Researcher: The target is a glyoxalase-like domain-containing protein. Its site spans a helical stretch rich in aromatic residues, the face of several strands, and the loops around them.

Target sequence: MSEQWSLTVDCARPRELAVFWCLALGYVPAAPPEGFATWEAWQTHFKVPEDEWDDGAFIEDPDGVQPGVSFLKVPEPKVVKNRMHFDIRVGGGRQEPSEMRWPQVQAVVDKLVAAGGTLLRVDESNGTPDHLTMADPEGNEFDVL

Starting minibinder, 63 residues: MRRKFTLRAFDAETGEEYDITDGRLTPRLRNRILQLARNSPQKAPVLYQRDDGKRVLIVVEIE

Folding the sequences together gives this model.
């Protein structure tokens, strides 16, 4: 009943941002479309100038379950808060399970900071940590919970 | 590896087929073609409006 969808992220540096989001989502770089053995073959077929080969990136769920994400270079810089954001659910669930889950959330956040993300704030519920707000390397905010 | 990618493009007003690769594809159009190849059902025509206002029907098939 539901429609298929995917997400395109307008950005300045698609290749670099795609690497970050592969790490954050557990995604991998997408294979070229069927009929093309390599991305170079795709780019050559469409006569894409070599200085534009890095102007896009596409990442996919290695399990084929969740939608793909593409990154598209645009000339406009980001000047305001993103109007949409990801929620990254560690362990597939909410923060309500035992204290054992929070160390896993912290480990993910530490990994993403090392990859160029920024921890912006920790949000609490009933006096305990509930989720964190981060920014990716281009300042797009998202939650880890 | 032996699957065949087919892209066809038609002027939306006249129905005339043309070679969409016979000129520069903008990054946005290339991204749209990639998404059609990965996420959409095959064979369904998709209307695309180019930056110059020309309306094009795009059909992506993987055989």
């Amino acid at each position: 009943m539901s429609e298929q969808w995917s997400l395109t992220v307008d950005c300045a540096r698609p290749r670099e941002l795609a690497v970050f989001w592969c790490l954050a989502l557990g995604y991998v770089p997408a294979a070229p479309p069927e009929g093309f053995a390599t991305w170079e073959a795709w780019q050559t077929h469409f006569k894409v100038p070599e200085d534009e080969w890095d102007d896009g990136a596409f990442i996919e769920d290695p399990d084929g379950v969740q939608p793909g994400v593409s990154f598209l270079k645009v000339p406009e810089p980001k000047v305001v808060k993103n109007r949409m954001h990801f929620d990254i659910r560690v362990g597939g669930g909410r923060q309500e399970p035992s204290e054992m889950r929070w160390p896993q959330v912290q480990a993910v956040v530490d990994k993403l900071v090392a990859a160029g993300g920024t921890l912006l704030r920790v949000d609490e519920s009933n006096g305990t940590p509930d989720h964190l707000t981060m920014a990716d390397p281009e300042g797009n905010e998202f939650d880890v919970l | 590896m032996r699957r065949k990618f087919t892209l066809r493009a038609f002027d939306a007003e006249t129905g005339e087929e043309y070679d969409i690769t016979d000129g520069r594809l903008t990054p946005r159009l290339r991204n749209r073609i990639l998404q059609l190849a990965r996420n959409s059902p095959q064979k369904a025509p998709v209307l695309y409006q180019r930056d110059d206002g020309k309306r094009v029907l795009i059909v992506v098939e993987i055989e």

How do they meet?

Modeller: Every structure and outcome here is a computed prediction, with no experiment behind it. The binder lays its helix across the site, with Ile33 and Leu34 against target Trp42, and Asn31, Gln35 and Asn39 hydrogen bonding to target serine and threonine residues. A binder strand and loop cover target Phe46. Each trial is made from the current lead, the best design so far, and compared with it.

Researcher: What happens with D22N, R24K and R30K together?

Modeller: Predicted affinity falls, so the starting design stays. In that design, binder Arg24 and Arg30 form salt bridges with target Glu52, Arg30 also rests on target Val48, and binder Asp22 grazes target Lys47. The variant has no reliable placement on the target. Lysine keeps the charge but may not reproduce arginine's hydrogen bonding, though this trial cannot separate the mutations.

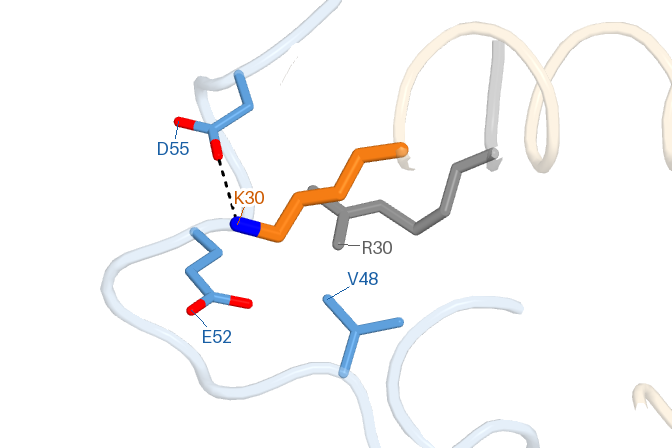
R30K is shown with the old side chain in gray, the new one in orange, and target Val48, Glu52 and Asp55 in blue. These views use one predicted model apiece and draw its polar contacts as dashes; the text follows the consensus of the predictions, so the two can differ.

Researcher: And D22N alone?

Modeller: It is predicted to bind worse and is dropped. Binder Asp22 only brushes target Lys47, yet with asparagine the binding arrangement becomes uncertain. The two side chains are similar in size, which suggests that the negative charge matters, perhaps by attracting that lysine.

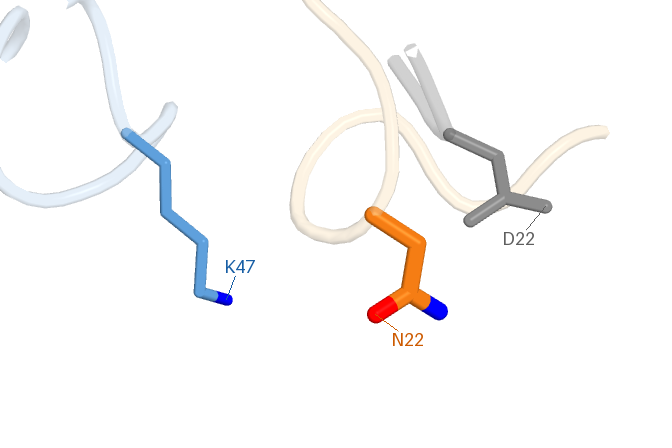
D22N is shown beside target Lys47.

Researcher: How about L7I with P27L?

Modeller: Computed binding goes down, and neither is kept. Binder Leu7, on the first strand, lies against target Phe46, while Pro27 in the binder helix lightly touches target Glu52 and Leu72. No dependable complex emerges for the variant. Altered packing or loss of proline's rigidity could be responsible.

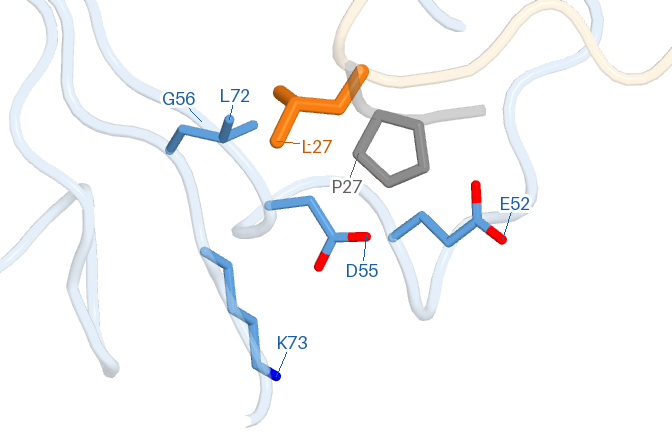
P27L is shown with target Glu52, Asp55, Gly56, Leu72 and Lys73.

Researcher: What do D22H, R24W and R30W do?

Modeller: The combination is computed to be unfavorable and is set aside. It puts rings in place of the charged side chains facing target Lys47 and Glu52. The new contacts cannot be read with confidence, but tryptophan cannot supply the arginines' salt bridges, which may contribute.

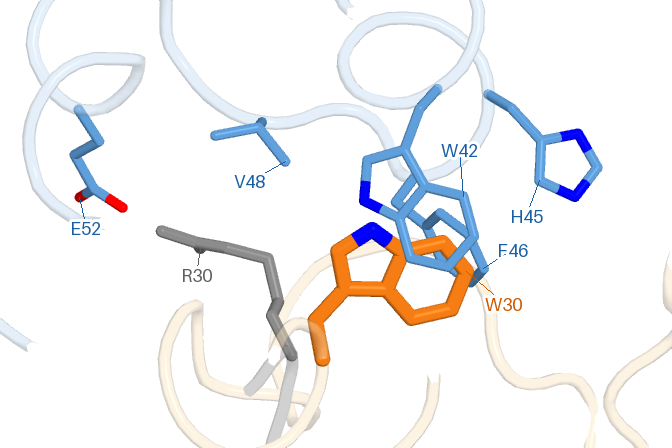
R30W, with the variant laid onto the earlier design's pose, is shown with target Trp42, His45, Phe46, Val48 and Glu52.

Researcher: What about R38F, in the helix?

Modeller: Predicted affinity rises, making this the current lead. Binder Arg38 has a salt bridge to target Glu60, a hydrogen bond to the backbone of Ala31 and contact with Phe58. Phenylalanine gives up the polar links and nestles against target Pro33, Trp39 and Phe58. This cluster of rings appears to suit an aromatic partner better than a charged one. Elsewhere, binder Pro27 gains contact with target Asp55.

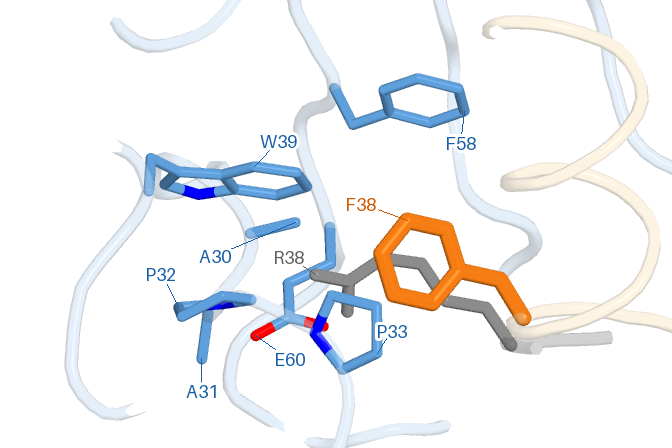
R38F is shown with target Ala30, Ala31, Pro32, Pro33, Trp39, Phe58 and Glu60.

Researcher: How do Q35N and P41V fare?

Modeller: The pair ranks better, and both carry forward. Binder Gln35 hydrogen bonds to target Ser6, Thr8 and Ser70 and touches Phe58; the shorter asparagine keeps just the bonds to Thr8 and Ser70. Binder loop position 41 has no lasting target contact either way. Asparagine may cost less flexibility to hold in place, or valine may relax the loop, but neither can take the credit alone.

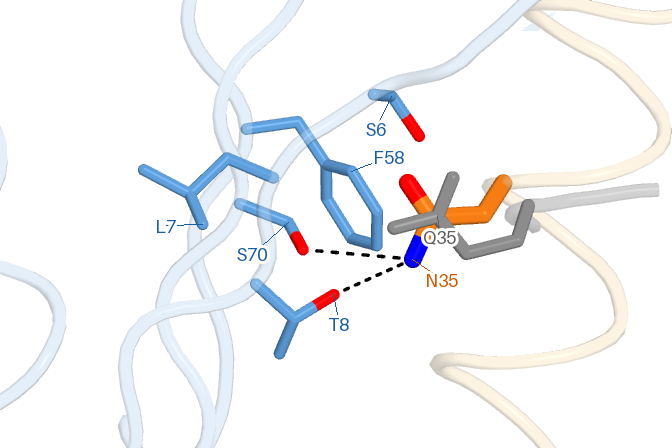
Q35N is shown with target Ser6, Leu7, Thr8, Phe58 and Ser70.

Researcher: What does R3K do?

Modeller: Computed binding is about level, so arginine stays. Binder Arg3, in a loop, shares a backbone-to-backbone hydrogen bond with target Glu34, whereas lysine scarcely reaches that residue. The bond seems to contribute little.

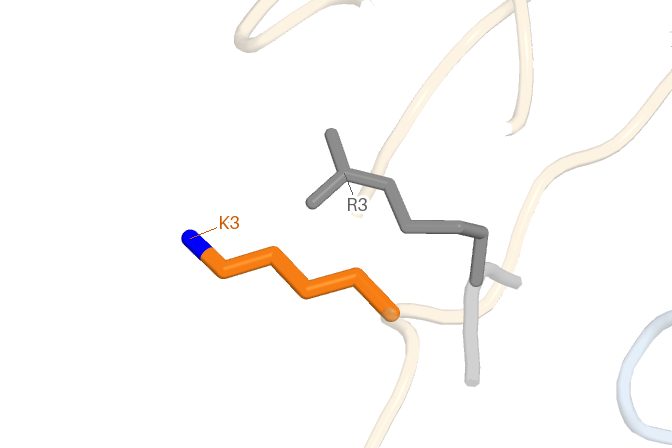
R3K is shown with no target residue close enough to draw.

Researcher: And N31F?

Modeller: Predicted affinity falls sharply, and the mutation is rejected. From the helix, binder Asn31 hydrogen bonds to target Ser70 and leans on Leu72. With phenylalanine, the binder finds no well-defined position. The ring cannot make that hydrogen bond and may be too bulky against the target's strands.

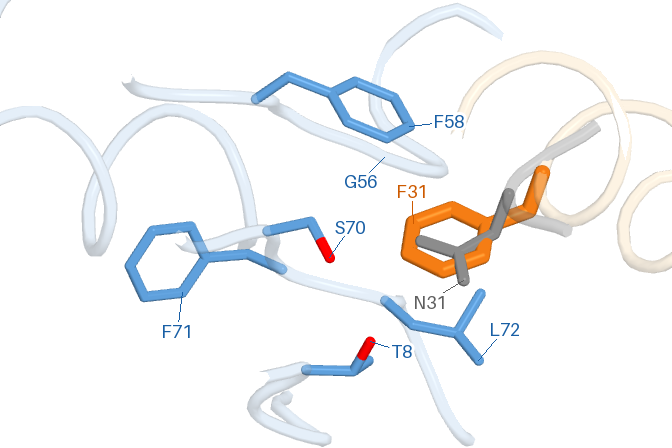
N31F is shown with target Thr8, Gly56, Phe58, Ser70, Phe71 and Leu72.

Researcher: What comes of A37I?

Modeller: It is predicted to bind far better and becomes the current lead. Going into this trial, Ala37 in the binder helix has no persistent target contact. Isoleucine reaches target Pro33 and Trp42, plausibly covering nonpolar surface that alanine's methyl group leaves open. The gain comes despite losing the backbone bond between binder Arg3 and target Glu34.

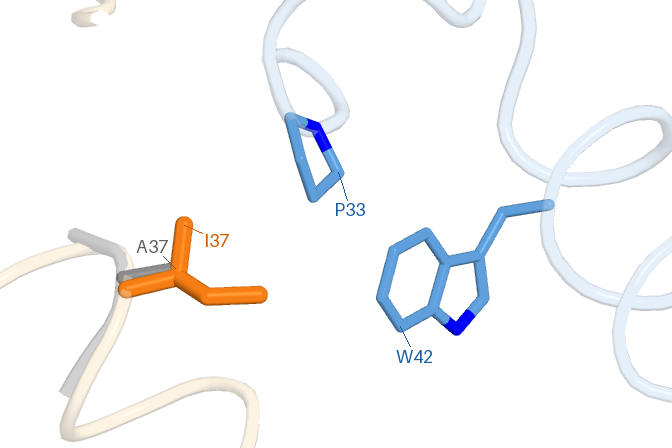
A37I is shown with target Pro33 and Trp42.

Researcher: What about F5Y, S40D and P45E together?

Modeller: Computed binding goes up, and all three are kept. Binder Phe5, on the first strand, touches target Pro33 and Glu34, but tyrosine holds no regular contact, and positions 40 and 45 have none before or after. Elsewhere, binder Asp22 gains a salt bridge to target Lys47 and binder Arg30 meets target Trp42, while binder Ile37 leaves target Pro33. The benefit may be indirect; the mutated residues' own contacts do not explain it.

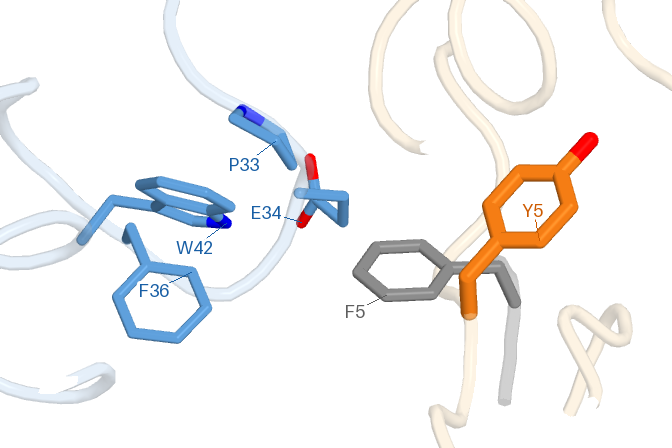
F5Y is shown with target Pro33, Glu34, Phe36 and Trp42.

Researcher: How does the trial with N35Q, F38R and V41G go?

Modeller: It ranks far worse, leaving the current lead in place. Binder Phe38 sits against target Ala30, Pro33, Trp39 and Phe58, whereas arginine offers only a hydrogen bond to the backbone of Ala31. Binder Gln35 retains the bonds to target Thr8 and Ser70 and adds contact with Phe58, and position 41 remains unengaged. Lost aromatic packing is a likely cause, given R38F alone, although the other mutations may contribute.

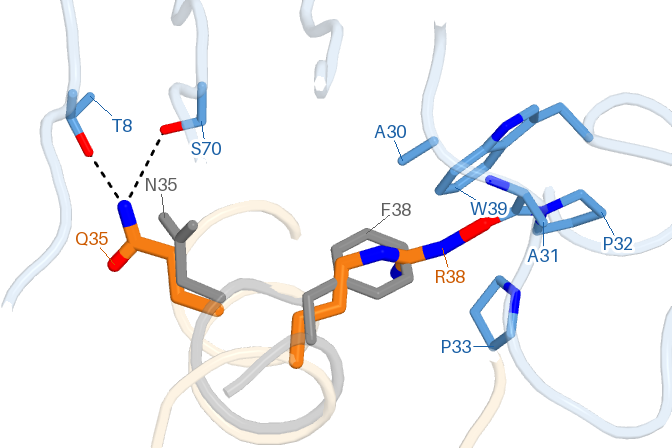
F38R and N35Q are shown with target Thr8, Ala30, Ala31, Pro32, Pro33, Trp39 and Ser70.

Researcher: And R30M with I62H?

Modeller: That pair is computed to be unfavorable and is discarded. Methionine preserves binder Arg30's contact with target Trp42 and trades Val48 for Phe46, but loses the salt bridge to Glu52. The bridge from binder Asp22 to target Lys47 also goes. Binder strand position 62 makes no stable target contact in either form, so lost charge pairing is a plausible, unproven explanation.

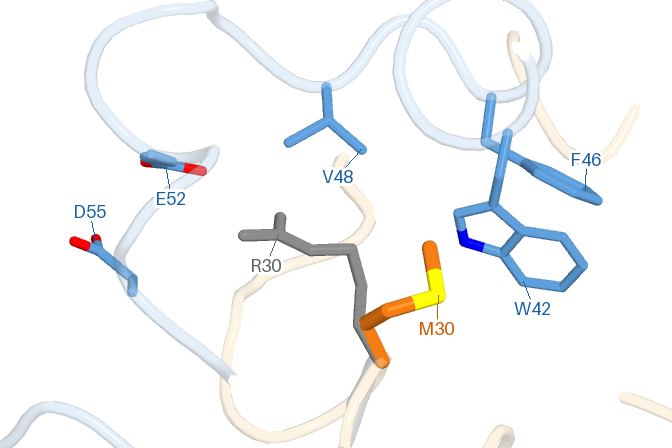
R30M is shown with target Trp42, Phe46, Val48, Glu52 and Asp55.

Researcher: What about P27Y, R30I and N31Y, all in the helix?

Modeller: Computed binding goes down steeply, and none is retained. Binder Tyr27 keeps proline's contacts with target Glu52 and Asp55, adds Gly56 and Leu72, and hydrogen bonds to the target backbone. However, binder Ile30 loses the salt bridge to target Glu52, and binder Tyr31 lies against target Phe58 and Leu72 without bonding to Ser70. Binder Asn35 loses that serine too. The added packing apparently cannot replace these polar links.

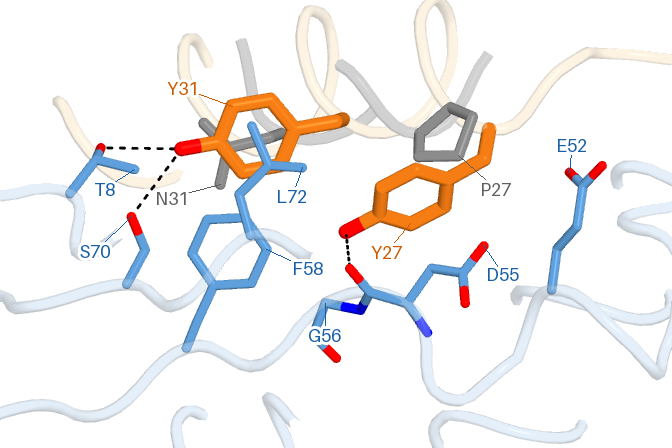
P27Y and N31Y are shown with target Thr8, Glu52, Asp55, Gly56, Phe58, Ser70 and Leu72.

Researcher: What does L25M do?

Modeller: Predicted affinity is essentially unchanged, and leucine stays. Either side chain reaches from the binder loop to target Phe46, suggesting that this contact tolerates some variation in nonpolar shape.

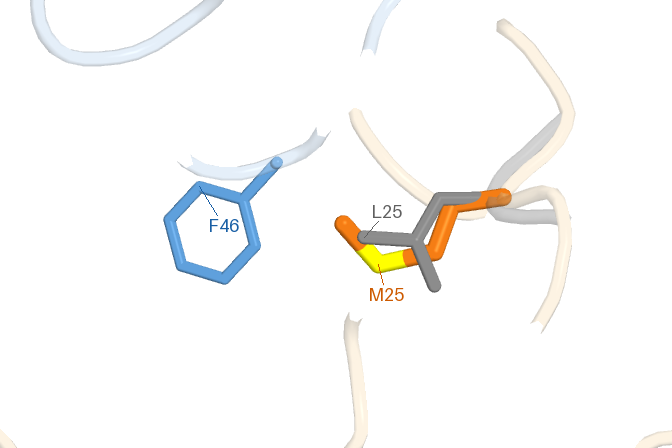
L25M is shown beside target Phe46.

Researcher: How about R3K with Q42P?

Modeller: The variant ranks about the same and is not adopted. Arginine and lysine at binder position 3 both just skim target Glu34, and binder loop position 42 has no sustained target contact as glutamine or proline.

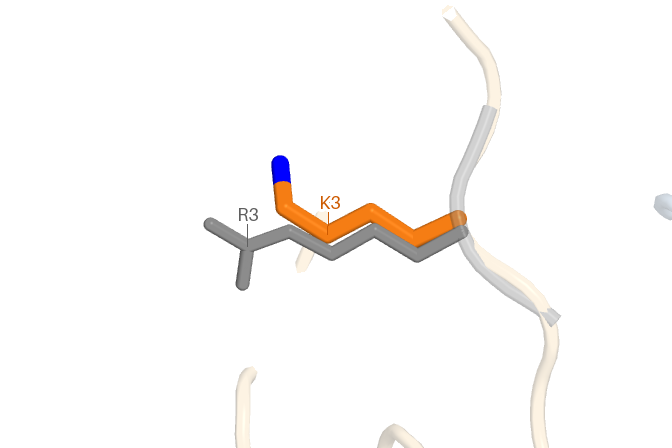
R3K is shown without target residues, as none lies near enough.

Researcher: And N39H?

Modeller: It is predicted to bind worse, so asparagine stays. Asn39 in the binder helix hydrogen bonds to target Ser6 and, through its backbone, to Gln4. Histidine merely rests against Ser6, and binder Asn35 also loses its bonds to target Thr8 and Ser70. The larger ring seems to disturb the neighboring polar network.

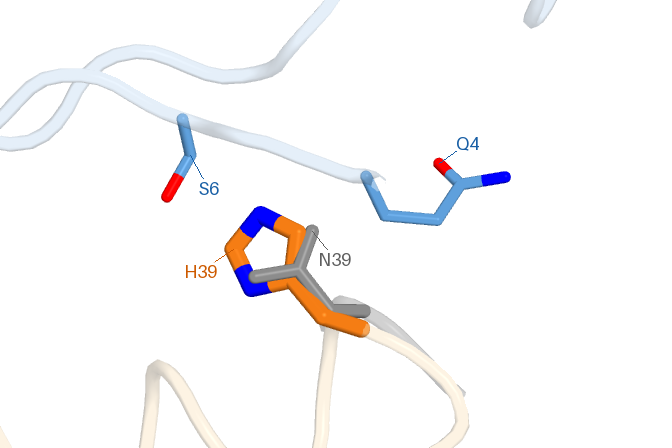
N39H is shown with target Gln4 and Ser6.

Researcher: What happens with Y18L and L25M?

Modeller: Computed binding holds roughly steady, and the current lead stands. Binder loop position 18 does not settle against the target in either form, while Met25 keeps leucine's contact with target Phe46. Some contacts disappear elsewhere, including binder Asp22's salt bridge to target Lys47, so that bridge may not be essential in itself.

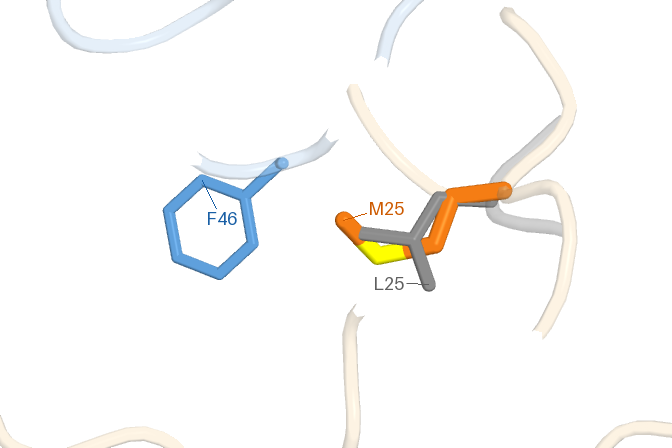
L25M is shown with target Phe46.

Researcher: What about V46I?

Modeller: Predicted affinity hardly moves, and valine stays. This position on the binder's second strand has no consistent target contact with either residue, so the extra carbon presumably has little to act on.

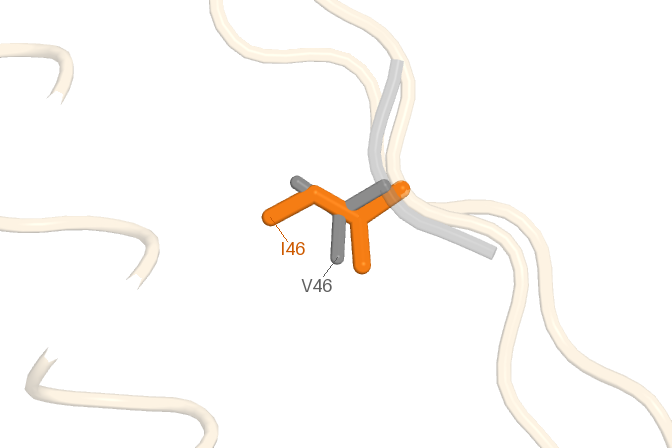
V46I is shown with no target residue in drawing range.

Researcher: Which design is best overall?

Modeller: The one carrying F5Y, Q35N, A37I, R38F, S40D, P41V and P45E. It is predicted to bind far better than the start, with a confidently modelled interface.

Final sequence: MRRKYTLRAFDAETGEEYDITDGRLTPRLRNRILNLIFNDVQKAEVLYQRDDGKRVLIVVEIE

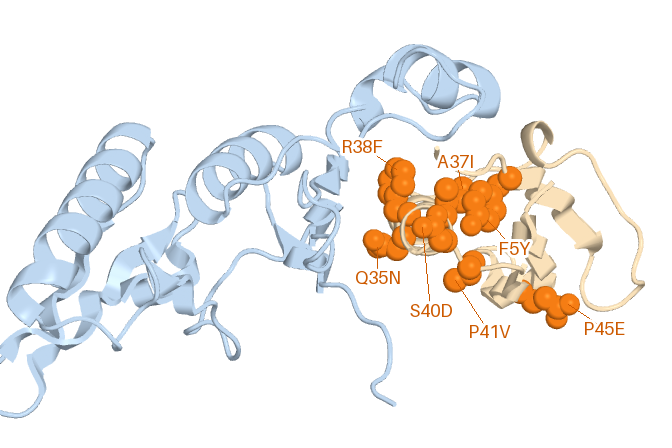
The whole final complex is shown with the target in pale blue, the binder in pale orange, and side chains that differ from the start as orange spheres.

Researcher: So what does this target want from a binder?

Modeller: The predictions favor a helix combining nonpolar packing with compact polar groups. Binder Leu34 and Phe38 cover target Pro33, Trp39 and Phe58, with phenylalanine preferred to arginine at 38. Isoleucine is strongly preferred to alanine at 37, although its contacts do not persist in the final complex. Binder Leu7, Ile20 and Leu25 supply nonpolar surface for target Phe46, and methionine also serves at 25.

For the polar part, the predictions favor asparagines at binder positions 31, 35 and 39, bonding to target Ser70, Thr8 and Ser6. They also favor keeping binder Arg24 and Arg30 opposite target Glu52, though neither is varied alone, and binder Asp22 near target Lys47. They argue against rings at 31 or 39, against neutralizing Asp22, and against trading the Glu52 salt bridges for hydrophobic bulk.